# Substitutions in a nanobody modelled against DNA polymerase beta

The target is DNA polymerase beta from Chromatiaceae, possibly a single domain of the protein.

Target sequence: MQPTADNTRPPFDFSKLKARWAREQAETSAESSRLRDQVSREVPPILRRYGVGRAYLFGSIAEGRAHARSDVDLLVMDVPAAIYWDLRHDLEQALGRPLDLLTQDDDPVLVGKIIARGELIDGPHP

Starting nanobody, numbered sequentially along the chain: QVQLQESGGGLVQAGGSLRLSCAASGSTSGIRIMGWYRQAPGKQREFVAISKRDKEYYAGSVKGRFTISRDNAKNTVYLQMNSLEPEDTAVYYCNVDRRSGGYWGQGTQVTVSA

Computed backbone of the complex, before any changes:
Amino acid sequence: MQPTADNTRPPFDFSKLKARWAREQAETSAESSRLRDQVSREVPPILRRYGVGRAYLFGSIAEGRAHARSDVDLLVMDVPAAIYWDLRHDLEQALGRPLDLLTQDDDPVLVGKIIARGELIDGPHP
Amino acid sequence: QVQLQESGGGLVQAGGSLRLSCAASGSTSGIRIMGWYRQAPGKQREFVAISKRDKEYYAGSVKGRFTISRDNAKNTVYLQMNSLEPEDTAVYYCNVDRRSGGYWGQGTQVTVSA
Repeated sequence: MQPTADNTRPPFDFSKLKARWAREQAETSAESSRLRDQVSREVPPILRRYGVGRAYLFGSIAEGRAHARSDVDLLVMDVPAAIYWDLRHDLEQALGRPLDLLTQDDDPVLVGKIIARGELIDGPHP
Repeated sequence: QVQLQESGGGLVQAGGSLRLSCAASGSTSGIRIMGWYRQAPGKQREFVAISKRDKEYYAGSVKGRFTISRDNAKNTVYLQMNSLEPEDTAVYYCNVDRRSGGYWGQGTQVTVSA
């Protein structure tokens, strides 16, 4: 007895799926560029007001994979504890979005990775 | 989202003590920094203390009199305030940081009478 197979189904058409992925990637790259530009414009003047050290952008914005609701991920060096909350507040107000703010006192392994891979946005090149 | 609930404020005589508490609830995984600010009437808000990793940091005006501590299992931060002075009168705000954002409490009033 021969089994019957339903071979009237068309193969899955990956062209629409590939087109959607390409649009999503372009949107993510454009959003990342817009956010990077905002960070580069708005963050350095605030850091200079506080007299703090080098700053690095990391995470999804730096890697080009940010979306509209992505956090801003910053490492700022030489931040005294006394100014941390004021600095964080002013940066969040200027950026208009959640901020993940790390300093020299965070996990040294993570800080080292950010310095090696992150995008320097203020301060002298190490 | 993180919700913060402060307690322990009140009226105390100079030289007295109070203990503030702030419990975090909601999406509390990944809280790294917990701390306290204060704001007296007509003044800018002022750093008081933070607990970050294994370190505590204090404003110079409170060092030696105030002690910050935290219970990570309860996501609660405390501020033990000893030798209170009238200049300590303020609204005290709890603040916490997660990797994805910072959160503030509504504040608790501390009033130190001469």

All structures and binding effects described here are computed predictions, not measurements.

## Tyr57→Asp

Tyr57, in CDR2 of the nanobody, rests against target Ala81 and hydrogen-bonds to target Asp105. Relative to the starting design, which serves as the current lead, Tyr57→Asp makes the predicted interaction neither stronger nor weaker. The aspartate still touches Ala81 but loses the hydrogen bond, while binder Lys55 gains a salt bridge to Asp105. One polar contact may compensate for the other. The lead keeps its tyrosine.

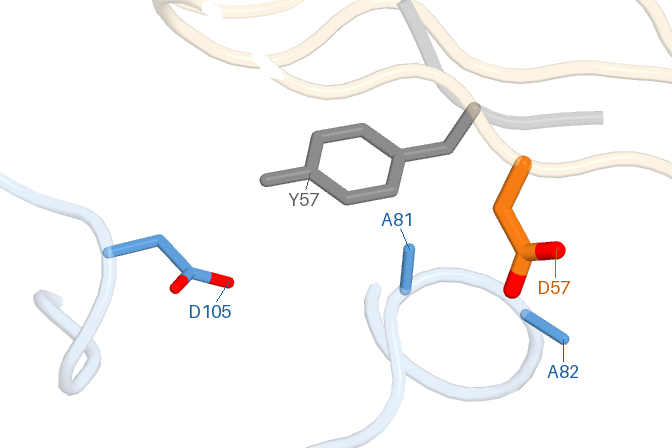
Tyr57→Asp near target Ala81, Ala82 and Asp105, with the old side chain in gray, the new one in orange and target residues in blue. Throughout, dashed lines are the polar contacts of just the one model drawn; the description keeps to bonds found in a majority of the models.

## Arg98→Leu

Arg98, in CDR3, only grazes target Arg88. The predicted affinity conferred by Arg98→Leu roughly equals that of the current lead. Leu98 forms a backbone hydrogen bond with Arg88, and binder Arg99 comes to lie against target Asp71. Neither contact directly requires a leucine, which suggests that this side chain contributes little to recognition. The substitution is not retained.

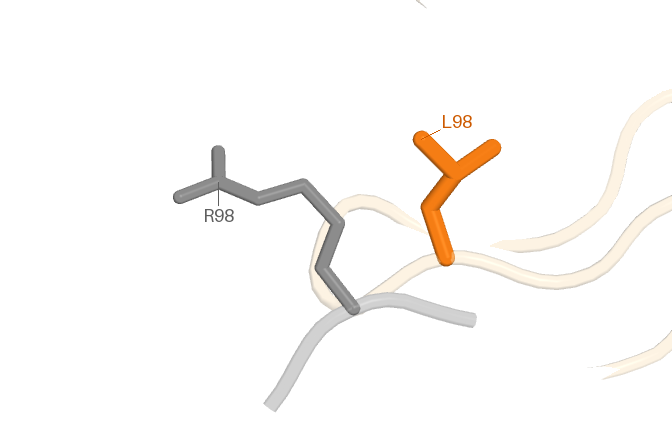
Arg98→Leu, with no target residue near enough to be drawn.

## Arg53→Gly/Asp97→Glu

Arg53 in CDR2 lies against target Asp106. Asp97 in CDR3 hydrogen-bonds to target Tyr84, forms a salt bridge with Arg88, and nestles against both residues and Trp85. Given Arg53→Gly/Asp97→Glu, the mutant is expected to fall short of the current lead in binding the target, and it is set aside.

No reliable binding pose emerges. Glycine removes a positive side chain from an acidic patch, while glutamate preserves the charge of Asp97 but extends its reach by a methylene group. Either change could be responsible.

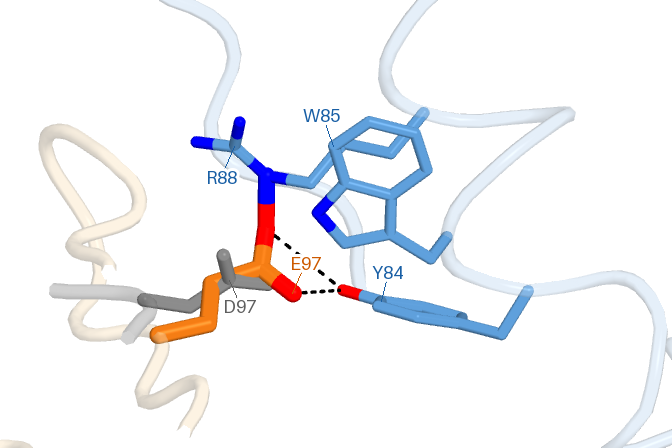
Asp97→Glu beside target Tyr84, Trp85 and Arg88.

## Arg32→Gln

Arg32, in CDR1, forms salt bridges with target Asp100 and Asp106. Arg32→Gln likely makes the nanobody a looser binder than the current lead, and the complex cannot be modelled with confidence. Glutamine can donate hydrogen bonds, but it is shorter and uncharged, so polarity alone appears insufficient between these carboxylates. Arginine stays.

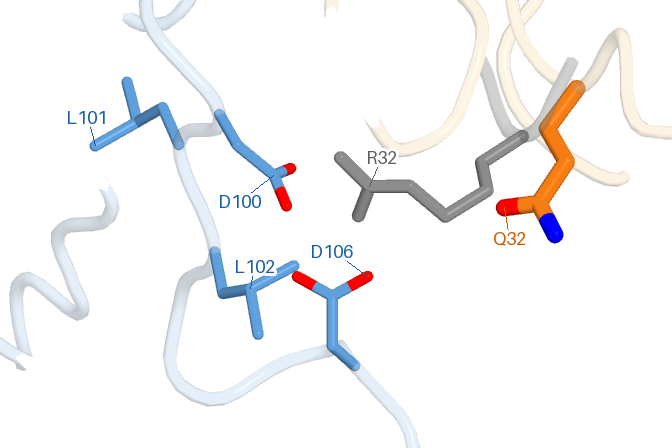
Arg32→Gln with target Asp100, Leu101, Leu102 and Asp106.

## Arg32→Ile/Val96→Ser

This mutant alters the same salt-bridging arginine together with Val96, a CDR3 residue in marginal contact with target Trp85. Relative to the current lead, Arg32→Ile/Val96→Ser weakens the predicted interaction, and neither substitution is kept. The binding pose is uncertain. Isoleucine cannot pair with the target's aspartates, which could account for the loss, but any effect of the smaller, polar Ser96 cannot be separated from it.

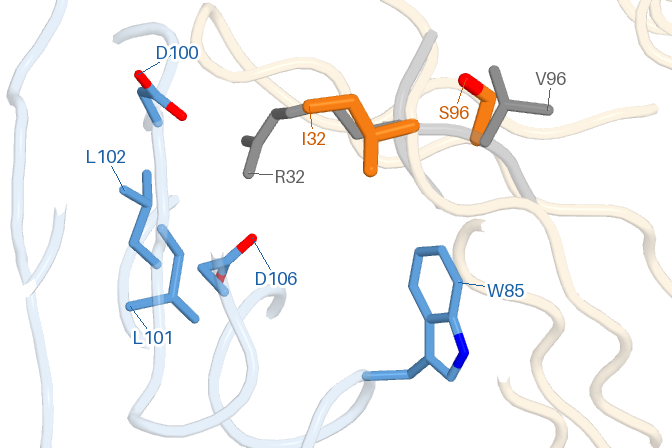
Arg32→Ile/Val96→Ser overlaid on the earlier design's pose, near target Trp85, Asp100 and Asp106.

## Gly35→Asn

Gly35, in CDR1, has no persistent contact with the target. The computed affinity with Gly35→Asn trails that of the current lead, and no dependable pose is found. Lost contacts do not explain this result. The position lies near target Trp85, so an added side chain may crowd that ring or disturb the nanobody's own packing. Glycine is retained.

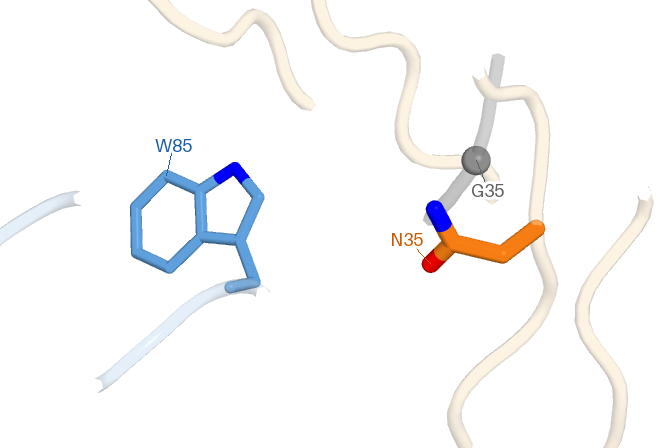
Gly35→Asn next to target Trp85.

## Arg32→Trp/Asp97→Ile

Both original residues make salt bridges: binder Arg32 with target Asp100 and Asp106, and binder Asp97 with Arg88, alongside its contacts with Tyr84 and Trp85. With Arg32→Trp/Asp97→Ile, the nanobody is expected to bind less well than the current lead, which remains in place. The model offers no convincing arrangement of the partners. Hydrophobic bulk probably cannot replace the complementary charges, although the share of each substitution is unknown.

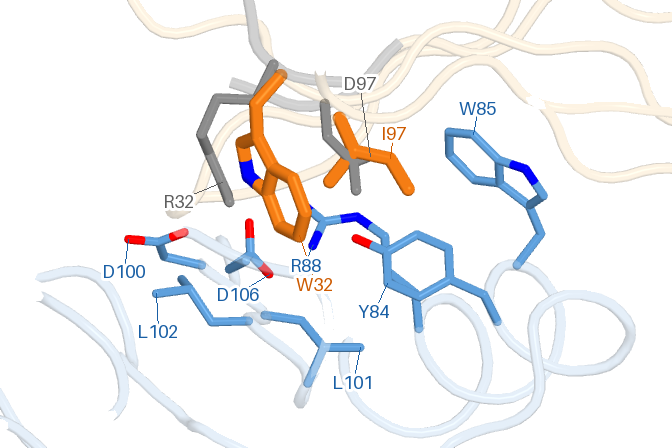
Arg32→Trp/Asp97→Ile overlaid on the earlier design's pose, with target Tyr84, Trp85, Arg88, Asp100 and Asp106.

## Ser100→Asn

Binder Ser100, in CDR3, brushes target Asp71 and Pro98. Ser100→Asn likely leaves the nanobody neither a tighter nor a looser binder than the current lead. The asparagine gains a hydrogen bond to Asp71, but such a bond may do little more than replace those that both groups make with water. The substitution is not carried forward.

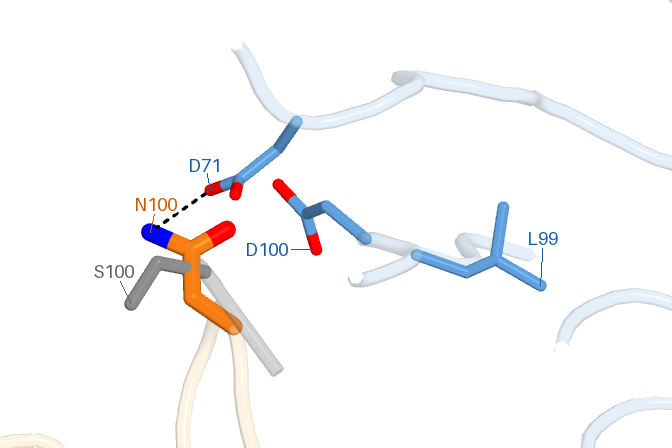
Ser100→Asn near target Asp71, Leu99 and Asp100.

## Asp97→Tyr

Here binder Asp97, which engages target Tyr84, Trp85 and Arg88, is changed on its own. Asp97→Tyr makes the modelled interaction weaker than that of the current lead and yields no trustworthy pose. An aromatic ring might seem suited to these neighbors, but it removes the charge that pairs with Arg88 and needs much more room. Together with the glutamate and isoleucine double mutants, this is consistent with a site that prefers a short acidic side chain. Aspartate stays.

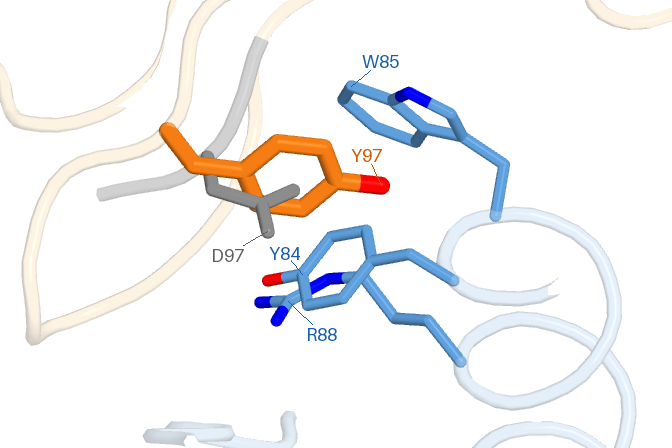
Asp97→Tyr among target Tyr84, Trp85 and Arg88.

## Arg32→Val

The binder arginine that bridges target Asp100 and Asp106 is replaced by a small, branched residue. The affinity predicted for Arg32→Val is below that of the current lead, and the pose is again unresolved. Valine has neither the reach nor the charge to engage the aspartates. Polar, aliphatic and aromatic replacements have all accompanied a predicted loss, pointing to a need for a long cationic side chain. The lead is unchanged.

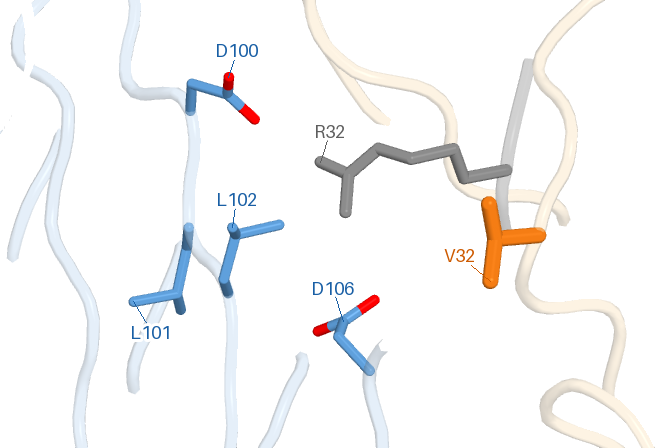
Arg32→Val with target Asp100, Leu101, Leu102 and Asp106.

## Lys52→His

Lys52, in CDR2, hydrogen-bonds to target Thr103, lies against Asp105 and forms a salt bridge with Asp106. Given Lys52→His, the mutant is expected to fall short of the current lead in binding, and it is not pursued. It cannot be placed confidently on the target. Histidine is shorter, stiffer and mostly neutral at physiological pH, so it probably cannot reproduce the network around the lysine's ammonium group.

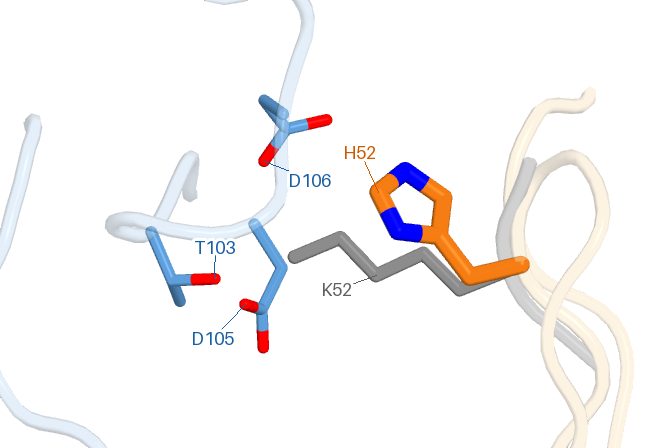
Lys52→His overlaid on the earlier design's pose, beside target Thr103, Asp105 and Asp106.

## Gly102→Lys

Binder Gly102, in CDR3, makes no lasting contact with the target. Gly102→Lys likely produces a looser binder than the current lead, with no well-defined pose. The contacts offer no direct explanation. A side chain here would face a target helix bearing Trp85, Arg88 and Glu92, where repulsion from the arginine might outweigh attraction to the glutamate. Lysine is not adopted.

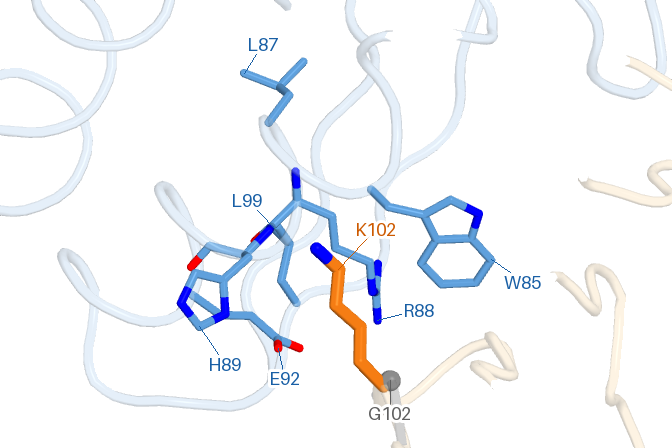
Gly102→Lys overlaid on the earlier design's pose, near target Trp85, Arg88, His89 and Glu92.

## Gly102→Phe

The same glycine, without a steady partner on the target, now receives an aromatic side chain. Relative to the current lead, Gly102→Phe makes the predicted interaction stronger. The ring settles against target Trp85, Arg88 and Glu92. A flat, uncharged group can cover both an indole and the nonpolar stretches of long charged side chains, which probably explains the gain. The contrast with lysine suggests that the chemistry of the added bulk matters. This mutant becomes the current lead.

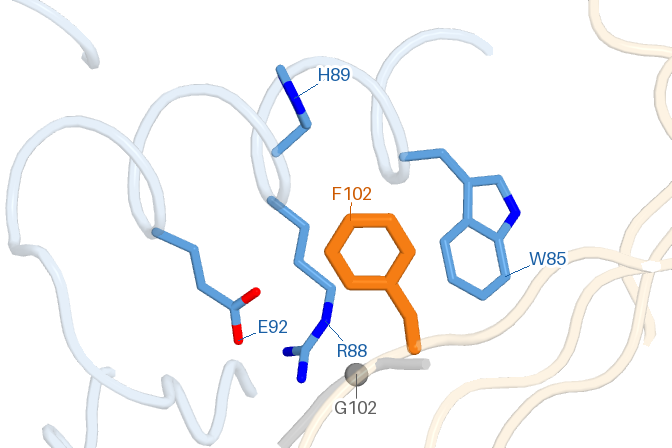
Gly102→Phe with target Trp85, Arg88, His89 and Glu92.

## Gly101→Glu

In the Phe102 lead, the adjacent CDR3 residue Gly101 makes only glancing contact with target Arg88. The computed affinity conferred by Gly101→Glu about equals that of the current lead. Despite its complementary charge, the glutamate forms no salt bridge and remains at the fringe of Arg88. Elsewhere, a close approach of like charges between binder Arg32 and Arg88 disappears, but so does the packing of binder Asp97 on Arg88. These changes may cancel, and the substitution is not kept.

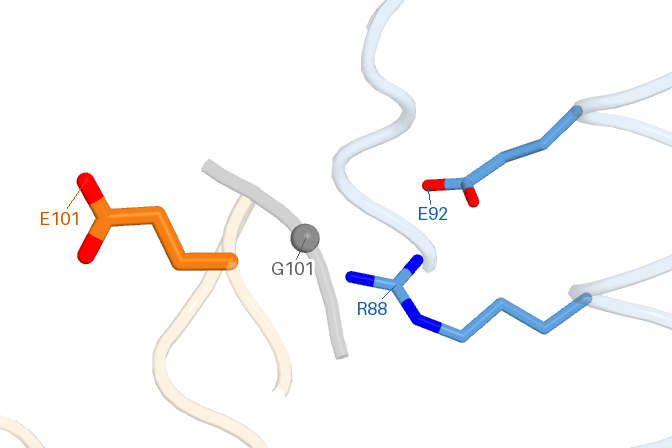
Gly101→Glu near target Arg88 and Glu92.

## Lys52→Trp

In the current lead, binder Lys52 touches target Asp105 and Asp106, pairs with the latter's charge and hydrogen-bonds to Thr103. Given Lys52→Trp, the mutant is expected to fall far short of the lead in binding the target. No credible pose is obtained. As with histidine, a ring replaces the flexible cation, and the larger indole may also crowd this acidic loop. Lysine remains.

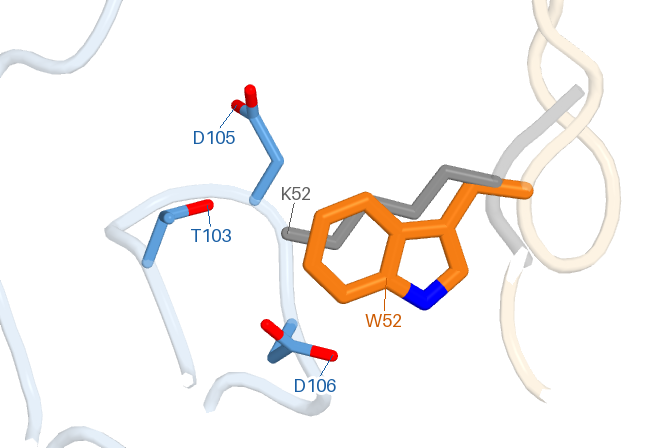
Lys52→Trp overlaid on the earlier design's pose, beside target Thr103, Asp105 and Asp106.

## Gly101→Ser

Binder Gly101, at the edge of target Arg88, is exchanged for a small polar residue. Gly101→Ser likely makes the nanobody a tighter binder than the current lead. The serine itself still only skims Arg88, so its own contacts do not explain the gain. Binder Ser100 now rests against target Asp71, while binder Asp97 no longer packs against Arg88. A subtle adjustment of the CDR3 loop is a possible cause, though glutamate shows that replacing glycine is not sufficient. The mutant carrying Ser101 and Phe102 becomes the current lead.

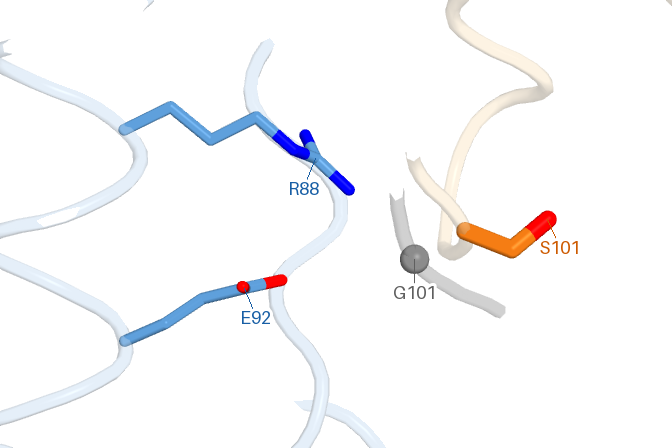
Gly101→Ser near target Arg88 and Glu92.

## Ser100→Val/Ser101→Tyr

In this lead, binder Ser100 touches and hydrogen-bonds to target Asp71, and binder Ser101 has slight contact with Arg88. Relative to the current lead, Ser100→Val/Ser101→Tyr strengthens the predicted interaction, and both substitutions are kept.

Val100 gives up the hydrogen bond to Asp71 but packs against target Asp71, Pro98 and Asp100, and makes a backbone hydrogen bond with Arg88. Tyr101 remains peripheral to Arg88. Binder Ile33, Ile50 and Asn95 lose their packing on target Trp85, suggesting a shift in fit. Broader packing by valine is a plausible source of the gain, but neither substitution is examined alone, so neither can be given the credit.

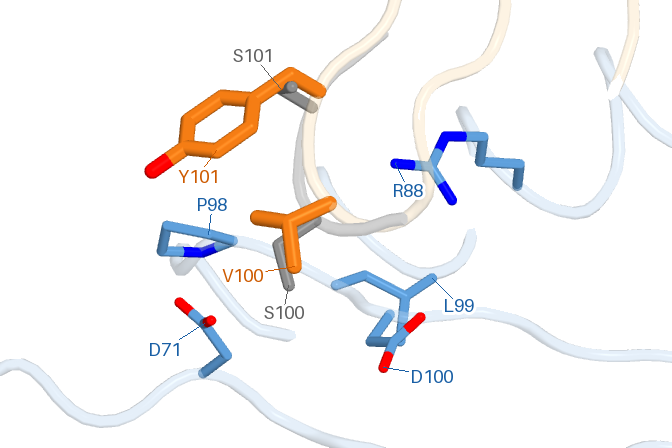
Ser100→Val/Ser101→Tyr with target Asp71, Arg88, Pro98, Leu99 and Asp100.

## The resulting design

The best design overall carries Ser100→Val/Gly101→Tyr/Gly102→Phe, all in CDR3. It is predicted to bind far better than the starting nanobody, with moderate confidence in the modelled interface.

Final sequence: QVQLQESGGGLVQAGGSLRLSCAASGSTSGIRIMGWYRQAPGKQREFVAISKRDKEYYAGSVKGRFTISRDNAKNTVYLQMNSLEPEDTAVYYCNVDRRVYFYWGQGTQVTVSA

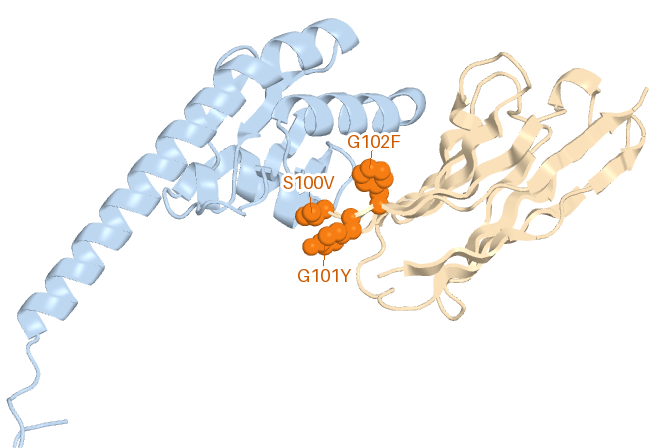
The whole final complex, with the target in pale blue, the nanobody in pale orange and the side chains that differ from the start as orange spheres.

## What the predictions favor against this target

The predictions favor long, positive side chains facing the target's acidic residues. In the final model, binder Arg32 forms a salt bridge with Asp106 and hydrogen-bonds to Tyr84 and the Leu101 backbone. Binder Lys52 pairs with Asp105 and Asp106 and hydrogen-bonds to Thr103, while binder Arg99 pairs with target Asp100. Complementing these, the short, acidic binder Asp97 links target Tyr84 and Arg88.

The target's helical surface appears to suit aromatic and aliphatic partners. Binder Phe102 covers Trp85 and Arg88, framework Tyr37 and Trp104 also meet Trp85, and binder Phe47, Ile50 and Tyr57 lie against Ala81. Of these, only position 102 is shown to gain from an added ring. Valine at binder position 100 is favored together with tyrosine at 101, while positions 57 and 98 tolerate the replacements tried.

The predictions argue against neutral replacements for binder Arg32 or Lys52, a bulky uncharged residue at 97, asparagine at 35 and lysine at 102. They favor preserving the charge pairs and adding uncharged packing along CDR3.